# Mutating a minibinder against UreE

The target was the urease accessory protein UreE from Alphaproteobacteria.

Target sequence: MRRAISHAKNGEWPISKAVDGVTLDYEARHRRRYRLRTHEGEDVLLDLAEAVAMADGDGLRLEDNSWLVVKAGQEDLIEIMTDNPRHLARVAWHLGNRHLPAAINANRILIRPDHVIESMVVGLDARTRHVTEAFQPEHGAYHEHRDTPLSSVS

Starting binder sequence: QSEEEKLYDELKKEMEKYKDHPKIRKLRDDLENIRQFPPEFIIESLKSLLEDVKKAKKEIEEEERRRQ

Computed backbone of the complex, before any changes:
């Protein structure tokens, strides 16, 4: 079984050297140690030295110096819409207070399904529906730290 | 008890004190993922994870000390 041992951001690796790809949803793109299945059906061991947030178009380098391209997988999401931009901004503020990953656009917000949060959003008079899309949330200053690791200086 | 079982038991013990801390919760997810590794990598991966847990615990203890 080959190992994927390093990660490079989109634009920082030779995309033309990709020999295969993996499709990963949001949760899978935050894994450090995991057994992956490639598009061509190969099992590859993800074994990164440190946690990363993989994005669409990123590269995973295998031990033999070949590359896999990362594709953001489609997943069940909740689309949040309101009648005006100020209302949508208020919903986004409530989501931010809960440190939730959210894809924020001018006319809608996408979140991962969560019954408690969906109830809150409906209680704010927003409309919701299920959609199937790749989830690519905003990277705020605290996005990687939403579940609250304190920064280490040692 | 096998080396693998000893390492699992030690990891669960080491993770208990800060089990709700985000750093430890992420490492607990790694523990569950290692169960699906090929047998030849399991012991190596568990040993690597144990060192990560010990490092994370030291980092958490230092952070708590600084807030005091």
């Amino acid at each position: 079984m080959r190992r994927a041992i390093s990660h490079a951001k989109n634009g920082e690796w030779p995309i033309s050297k990709a020999v295969d790809g993996v499709t990963l949803d949001y949760e899978a793109r935050h894994r450090r140690r995991y057994r992956l299945r490639t598009h061509e059906g190969e099992d590859v061991l993800l074994d990164l030295a440190e946690a990363v947030a993989m994005a669409d178009g990123d590269g995973l380098r295998l031990e033999d110096n070949s590359w896999l391209v990362v594709k953001a997988g489609q997943e069940d999401l909740i689309e949040i819409m309101t009648d005006n931009p100020r209302h949508l901004a208020r919903v986004a503020w409530h989501l931010g207070n809960r440190h939730l990953p959210a894809a924020i656009n001018a006319n809608r917000i996408l979140i991962r399904p969560d019954h408690v949060i969906e109830s809150m959003v409906v209680g704010l008079d927003a409309r919701t529906r299920h959609v199937t899309e790749a989830f690519q949330p905003e990277h705020g200053a605290y996005h990687e730290h939403r579940d609250t690791p304190l920064s280490s200086v040692s | 008890q096998s080396e693998e079982e000893k390492l699992y038991d030690e990891l669960k013990k080491e993770m208990e004190k800060y089990k709700d801390h985000p750093k430890i919760r992420k490492l607990r997810d790694d523990l569950e993922n290692i169960r699906q590794f090929p047998p030849e990598f399991i012991i190596e991966s568990l040993k690597s994870l144990l060192e990560d847990v010990k490092k994370a615990k030291k980092e958490i203890e230092e952070e708590e000390r600084r807030r005091q």

All structures and binding effects were predicted from computer-generated interfaces, and none was measured.

1. The binder mutation Q36S, in helix 2, left predicted binding about the same. Both glutamine and serine hydrogen-bonded to target R35 through their backbone, which suggests that the glutamine side chain added little. The starting design remained the parent.

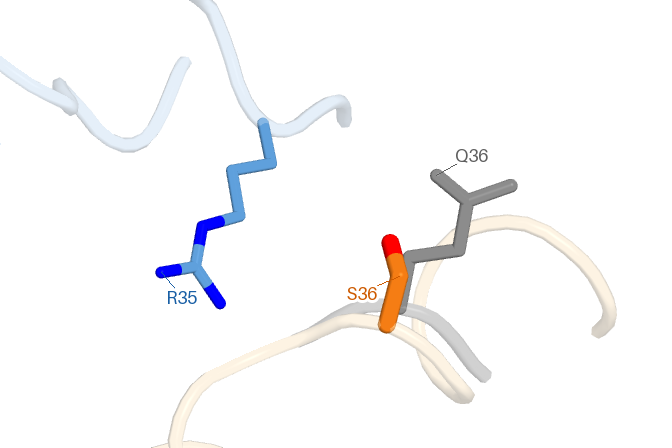
Q36S beside target R35, with the old side chain in gray, the new one in orange and the target in blue. Throughout, dashed lines are the polar contacts of just the one model drawn; the description keeps to bonds found in a majority of the models.

2. The variant with I34Y in helix 2 and E62Y and E63V in helix 3 was expected to be a weaker binder. In the parent, I34 lay against target R33, while neither glutamate had a steady contact. Tyrosine may have been too bulky at position 34, but the variant could not be placed reliably on the target.

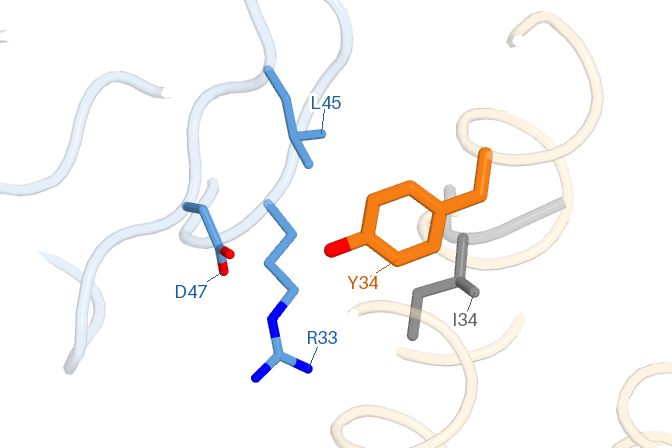
I34Y with target R33, L45 and D47.

3. Together, L49M, D52L and E62Q in helix 3 were computed to be unfavorable. Binder L49 had rested against target R33, and D52 had formed salt bridges with target R32 and R33. Leucine cannot pair with these positive charges, a plausible cause, although the mutations were not separated and the new binding mode was uncertain.

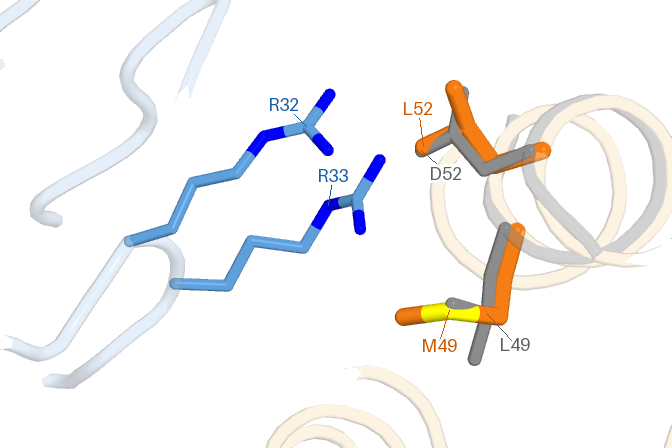
D52L and L49M near target R32 and R33, with the variant laid onto the parent's pose.

4. Combining E32K and N33Q in helix 2 with F41E in helix 3 gave weaker predicted binding. Binder E32 had no steady partner, but N33 had hydrogen-bonded to the backbone of target R33 and touched Y34, and F41 had lain against target R3 and L45. No reliable complex emerged, though glutamate would probably replace an aromatic ring poorly beside leucine.

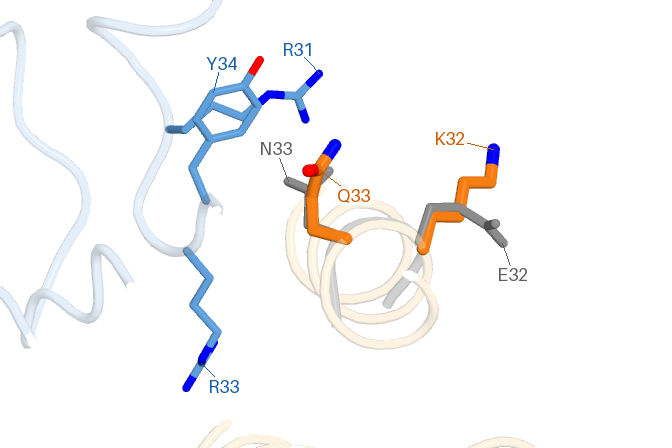
N33Q and E32K with target R31, R33 and Y34.

5. P22Y, in helix 2, came out about level with the parent in the prediction. Proline had contacted target D147 and P149, whereas tyrosine only grazed target R146. The proline contacts therefore seemed dispensable, but the mutation was not kept.

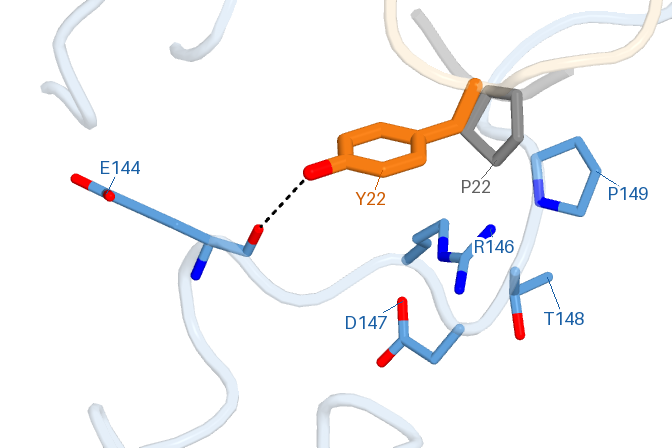
P22Y with target E144, R146, D147, T148 and P149.

6. A variant carrying D30N, F37H and E59D came out behind in the prediction. Binder D30 in helix 2 had formed a salt bridge with target R33, and F37 in the following loop had nestled against target R33, Y34 and L45. Binder E59 had no lasting contact. The lost charge or the more polar ring could have been responsible, but the new geometry was uncertain.

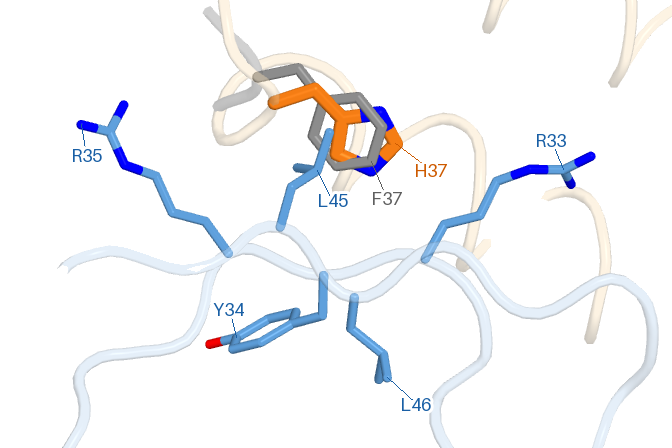
F37H among target R33, Y34, R35, L45 and L46, with the variant laid onto the parent's pose.

7. Predicted binding was weaker with K26H in helix 2 and D52E and E63Y in helix 3. Binder K26 had only brushed target H30, and E63 had no steady partner. D52E kept the charge that paired with target R32 and R33, so its extra length may have mattered. Without a dependable pose or separate mutations, this remained a conjecture.

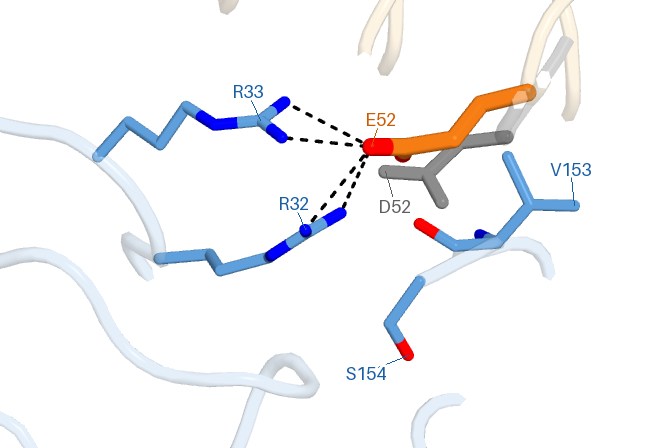
D52E with target R32, R33, V153 and S154.

8. Q36G, at the end of helix 2, was computed to be favorable and became the new parent. The backbone hydrogen bond to target R35 survived as the binder shifted. Binder F37 moved from target R33 and Y34 to M1 and R35, binder N33 settled against target R33, and binder E44 lost its salt bridge to target R3. Since serine had made no difference, glycine's greater backbone freedom may have allowed the rearrangement.

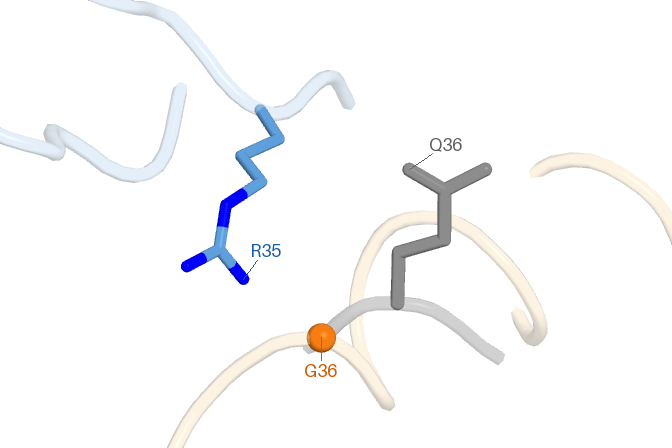
Q36G beside target R35.

9. Adding D30E in helix 2 weakened predicted binding. Aspartate had formed salt bridges with target R31 and R33, but the longer glutamate kept only the one to R33. Binder N33 also stopped resting against target R33. In this setting, the same charge on a longer side chain apparently fitted less well.

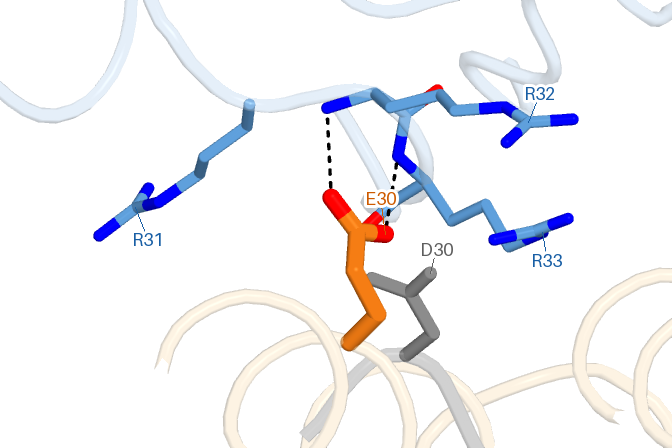
D30E with target R31, R32 and R33.

10. The combination of Q1M, K26R and F41Y came out behind in the prediction. Binder position 1 had no steady contact before or after, and R26 lost the faint contact that lysine had made with target R31. F41 had touched target M1, R2 and L45 and hydrogen-bonded through its backbone to R3. Y41 instead hydrogen-bonded to the backbone of target M1 and lay against R3 and L45. As the pose shifted, binder F37 and E44 regained their starting partners, perhaps undoing the benefit of G36.

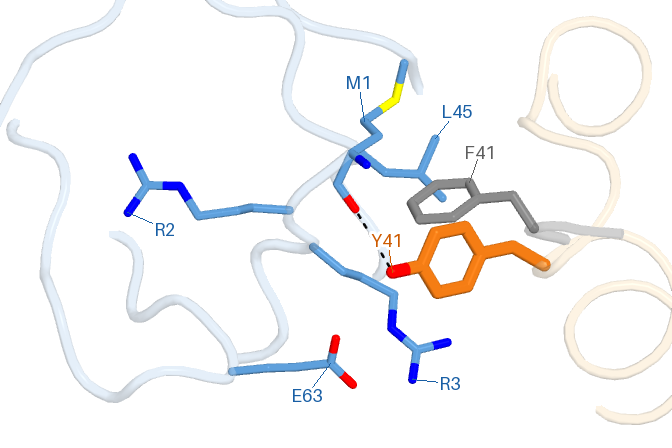
F41Y with target M1, R2, R3, L45 and E63.

11. With K26R, D30E and F41Y, the variant was expected to be a far stronger binder, and it became the parent, retaining G36. In a shifted pose, binder R26 formed a salt bridge with target E27 and leaned on H30. Binder E30 lay along target R31 and R33, kept the salt bridge to R33 and hydrogen-bonded to the backbone of R32. Y41 contacted target R3 and L45, F37 returned to target R33 and Y34, and binder N33 moved its hydrogen bond to the backbone of target R35. Each mutation had appeared in an unfavorable variant, so the gain probably depended on their combination, although Q1M clouded that comparison.

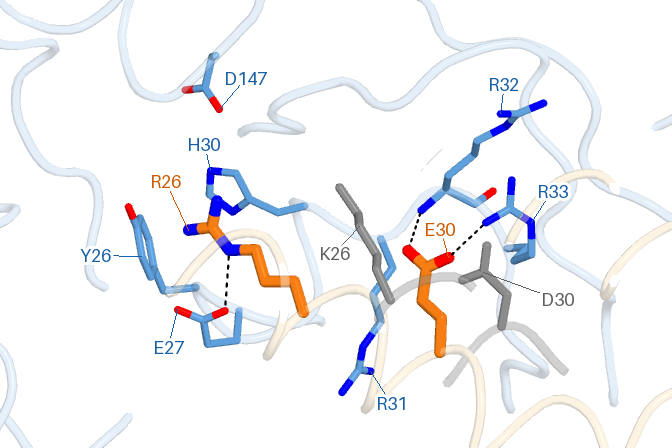
D30E and K26R with target Y26, E27, H30, R31, R32, R33 and D147.

12. D29Q, in helix 2, made predicted binding far weaker. Aspartate had formed a salt bridge with target R31, whereas neutral glutamine scarcely reached target E27. The binder shifted, its R26 lost the salt bridge to target E27, and its E30 no longer lay along target R31 and R33. The charge at position 29 thus seemed to hold neighboring contacts in place.

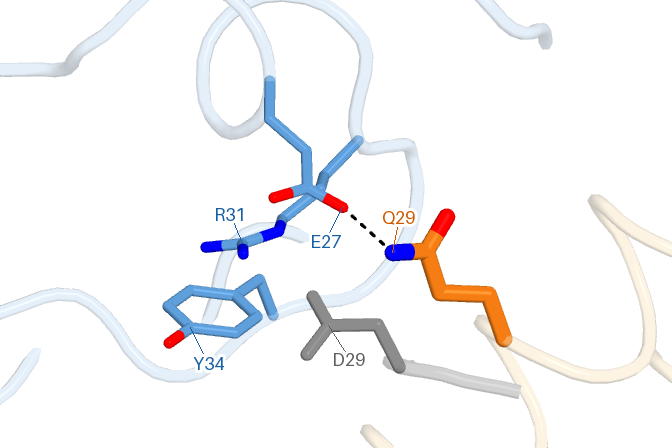
D29Q with target E27, R31 and Y34.

13. The helix 3 mutation D52Q was computed to be highly unfavorable. The salt bridges to target R32 and R33 disappeared, and glutamine found no steady partner. In the altered pose, binder D29 lost its salt bridge to target R31, and binder R26 approached the like charge of target R112. This single mutation pointed to D52 as an anchor for the wider interface.

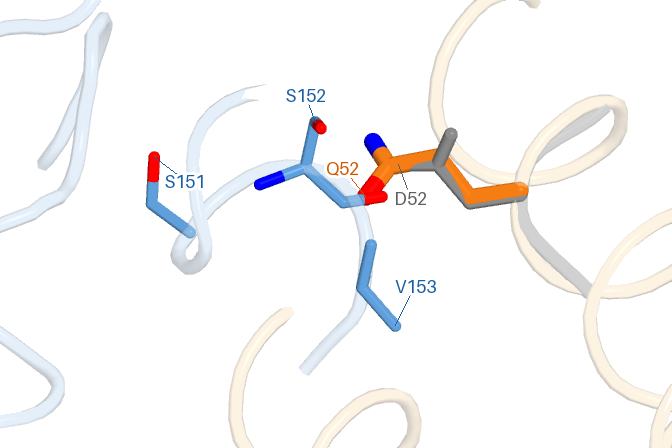
D52Q near target S151, S152 and V153, with the parent laid onto the variant's pose.

14. Y41F, S48E and L49R, all in helix 3, were expected to give a weaker binder. F41 kept the contacts with target R3 and L45 and added R33, while position 48 traded a hydrogen bond to target R33 for a salt bridge to R32. L49 had rested on target R33, but R49 brought a positive charge close to target R31. That repulsion may explain why the pose shifted and binder R26 and D29 lost their salt bridges, though no mutation was isolated.

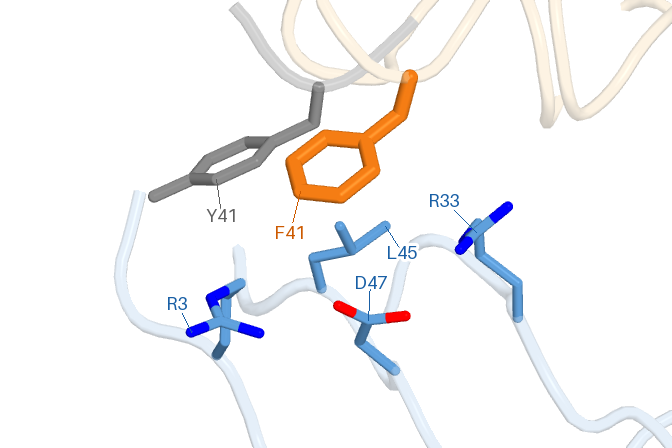
Y41F with target R3, R33, L45 and D47.

15. The variant with N33L, P38Q and K55T came out far behind in the prediction. Binder N33 had touched target Y34 and hydrogen-bonded to the backbone of R35, the loop residue P38 had met target M1, and K55 had no regular partner. A leucine side chain cannot make that hydrogen bond, and losing proline may have loosened the loop, but the modelled complex was too uncertain to confirm either cause.

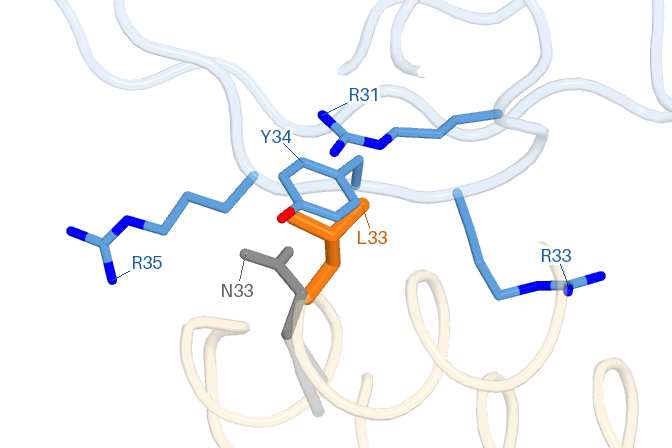
N33L near target R31, R33, Y34 and R35, with the variant laid onto the parent's pose.

16. Predicted binding was far weaker with K23H, D29W and P38M. Binder K23 in helix 2 had made no steady contact, but the other mutations removed the acid paired with target R31 and the proline beside target M1. The variant had no trustworthy placement, although the result agreed with the cost of neutralizing D29 in variant 12.

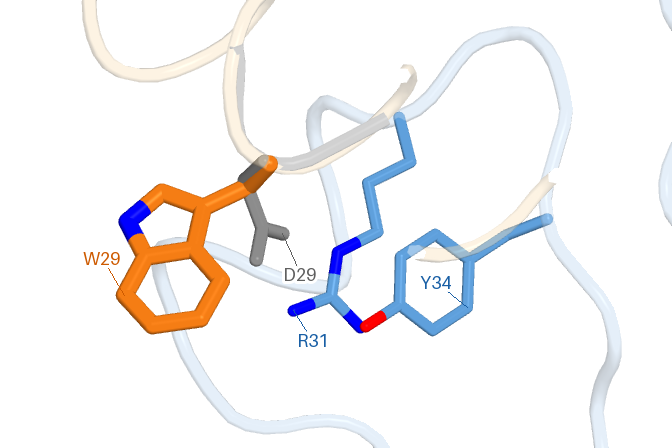
D29W near target R31 and Y34, with the variant laid onto the parent's pose.

The best design was variant 11, which carried K26R, D30E, Q36G and F41Y and was predicted to bind far more strongly than the starting design.

Final binder sequence: QSEEEKLYDELKKEMEKYKDHPKIRRLRDELENIRGFPPEYIIESLKSLLEDVKKAKKEIEEEERRRQ

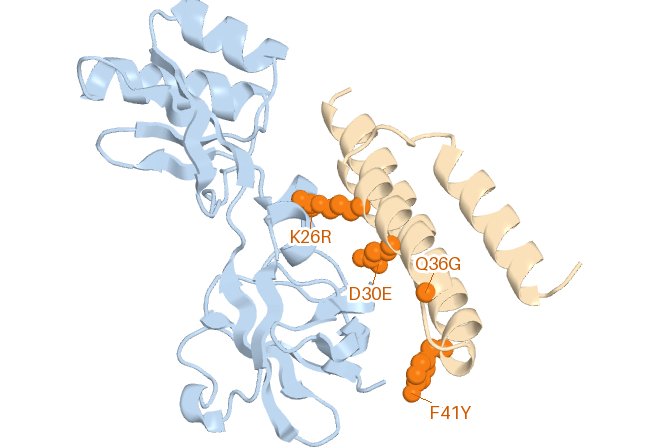
The final complex, with the target in pale blue, the binder in pale orange and the side chains that differ from the start as orange spheres.

Overall, the predictions favored acidic side chains around the target's R31, R32 and R33, supplied by binder D29, E30 and D52. Polar S48 and nonpolar L49 also met target R33, while binder R26 complemented target E27. The longer acid at position 30 was favored only alongside R26 and Y41.

Elsewhere, the favored binder had N33 to hydrogen-bond to the target backbone, glycine at position 36, and the rings of F37, P38 and Y41 to cover the surface around target M1, R3, Y34 and L45. The clearest changes to avoid were neutralizing D29 or D52. Evidence from combined mutations also argued, less firmly, against a positive charge at position 49, an acid at 41, or replacing N33, F37 or P38.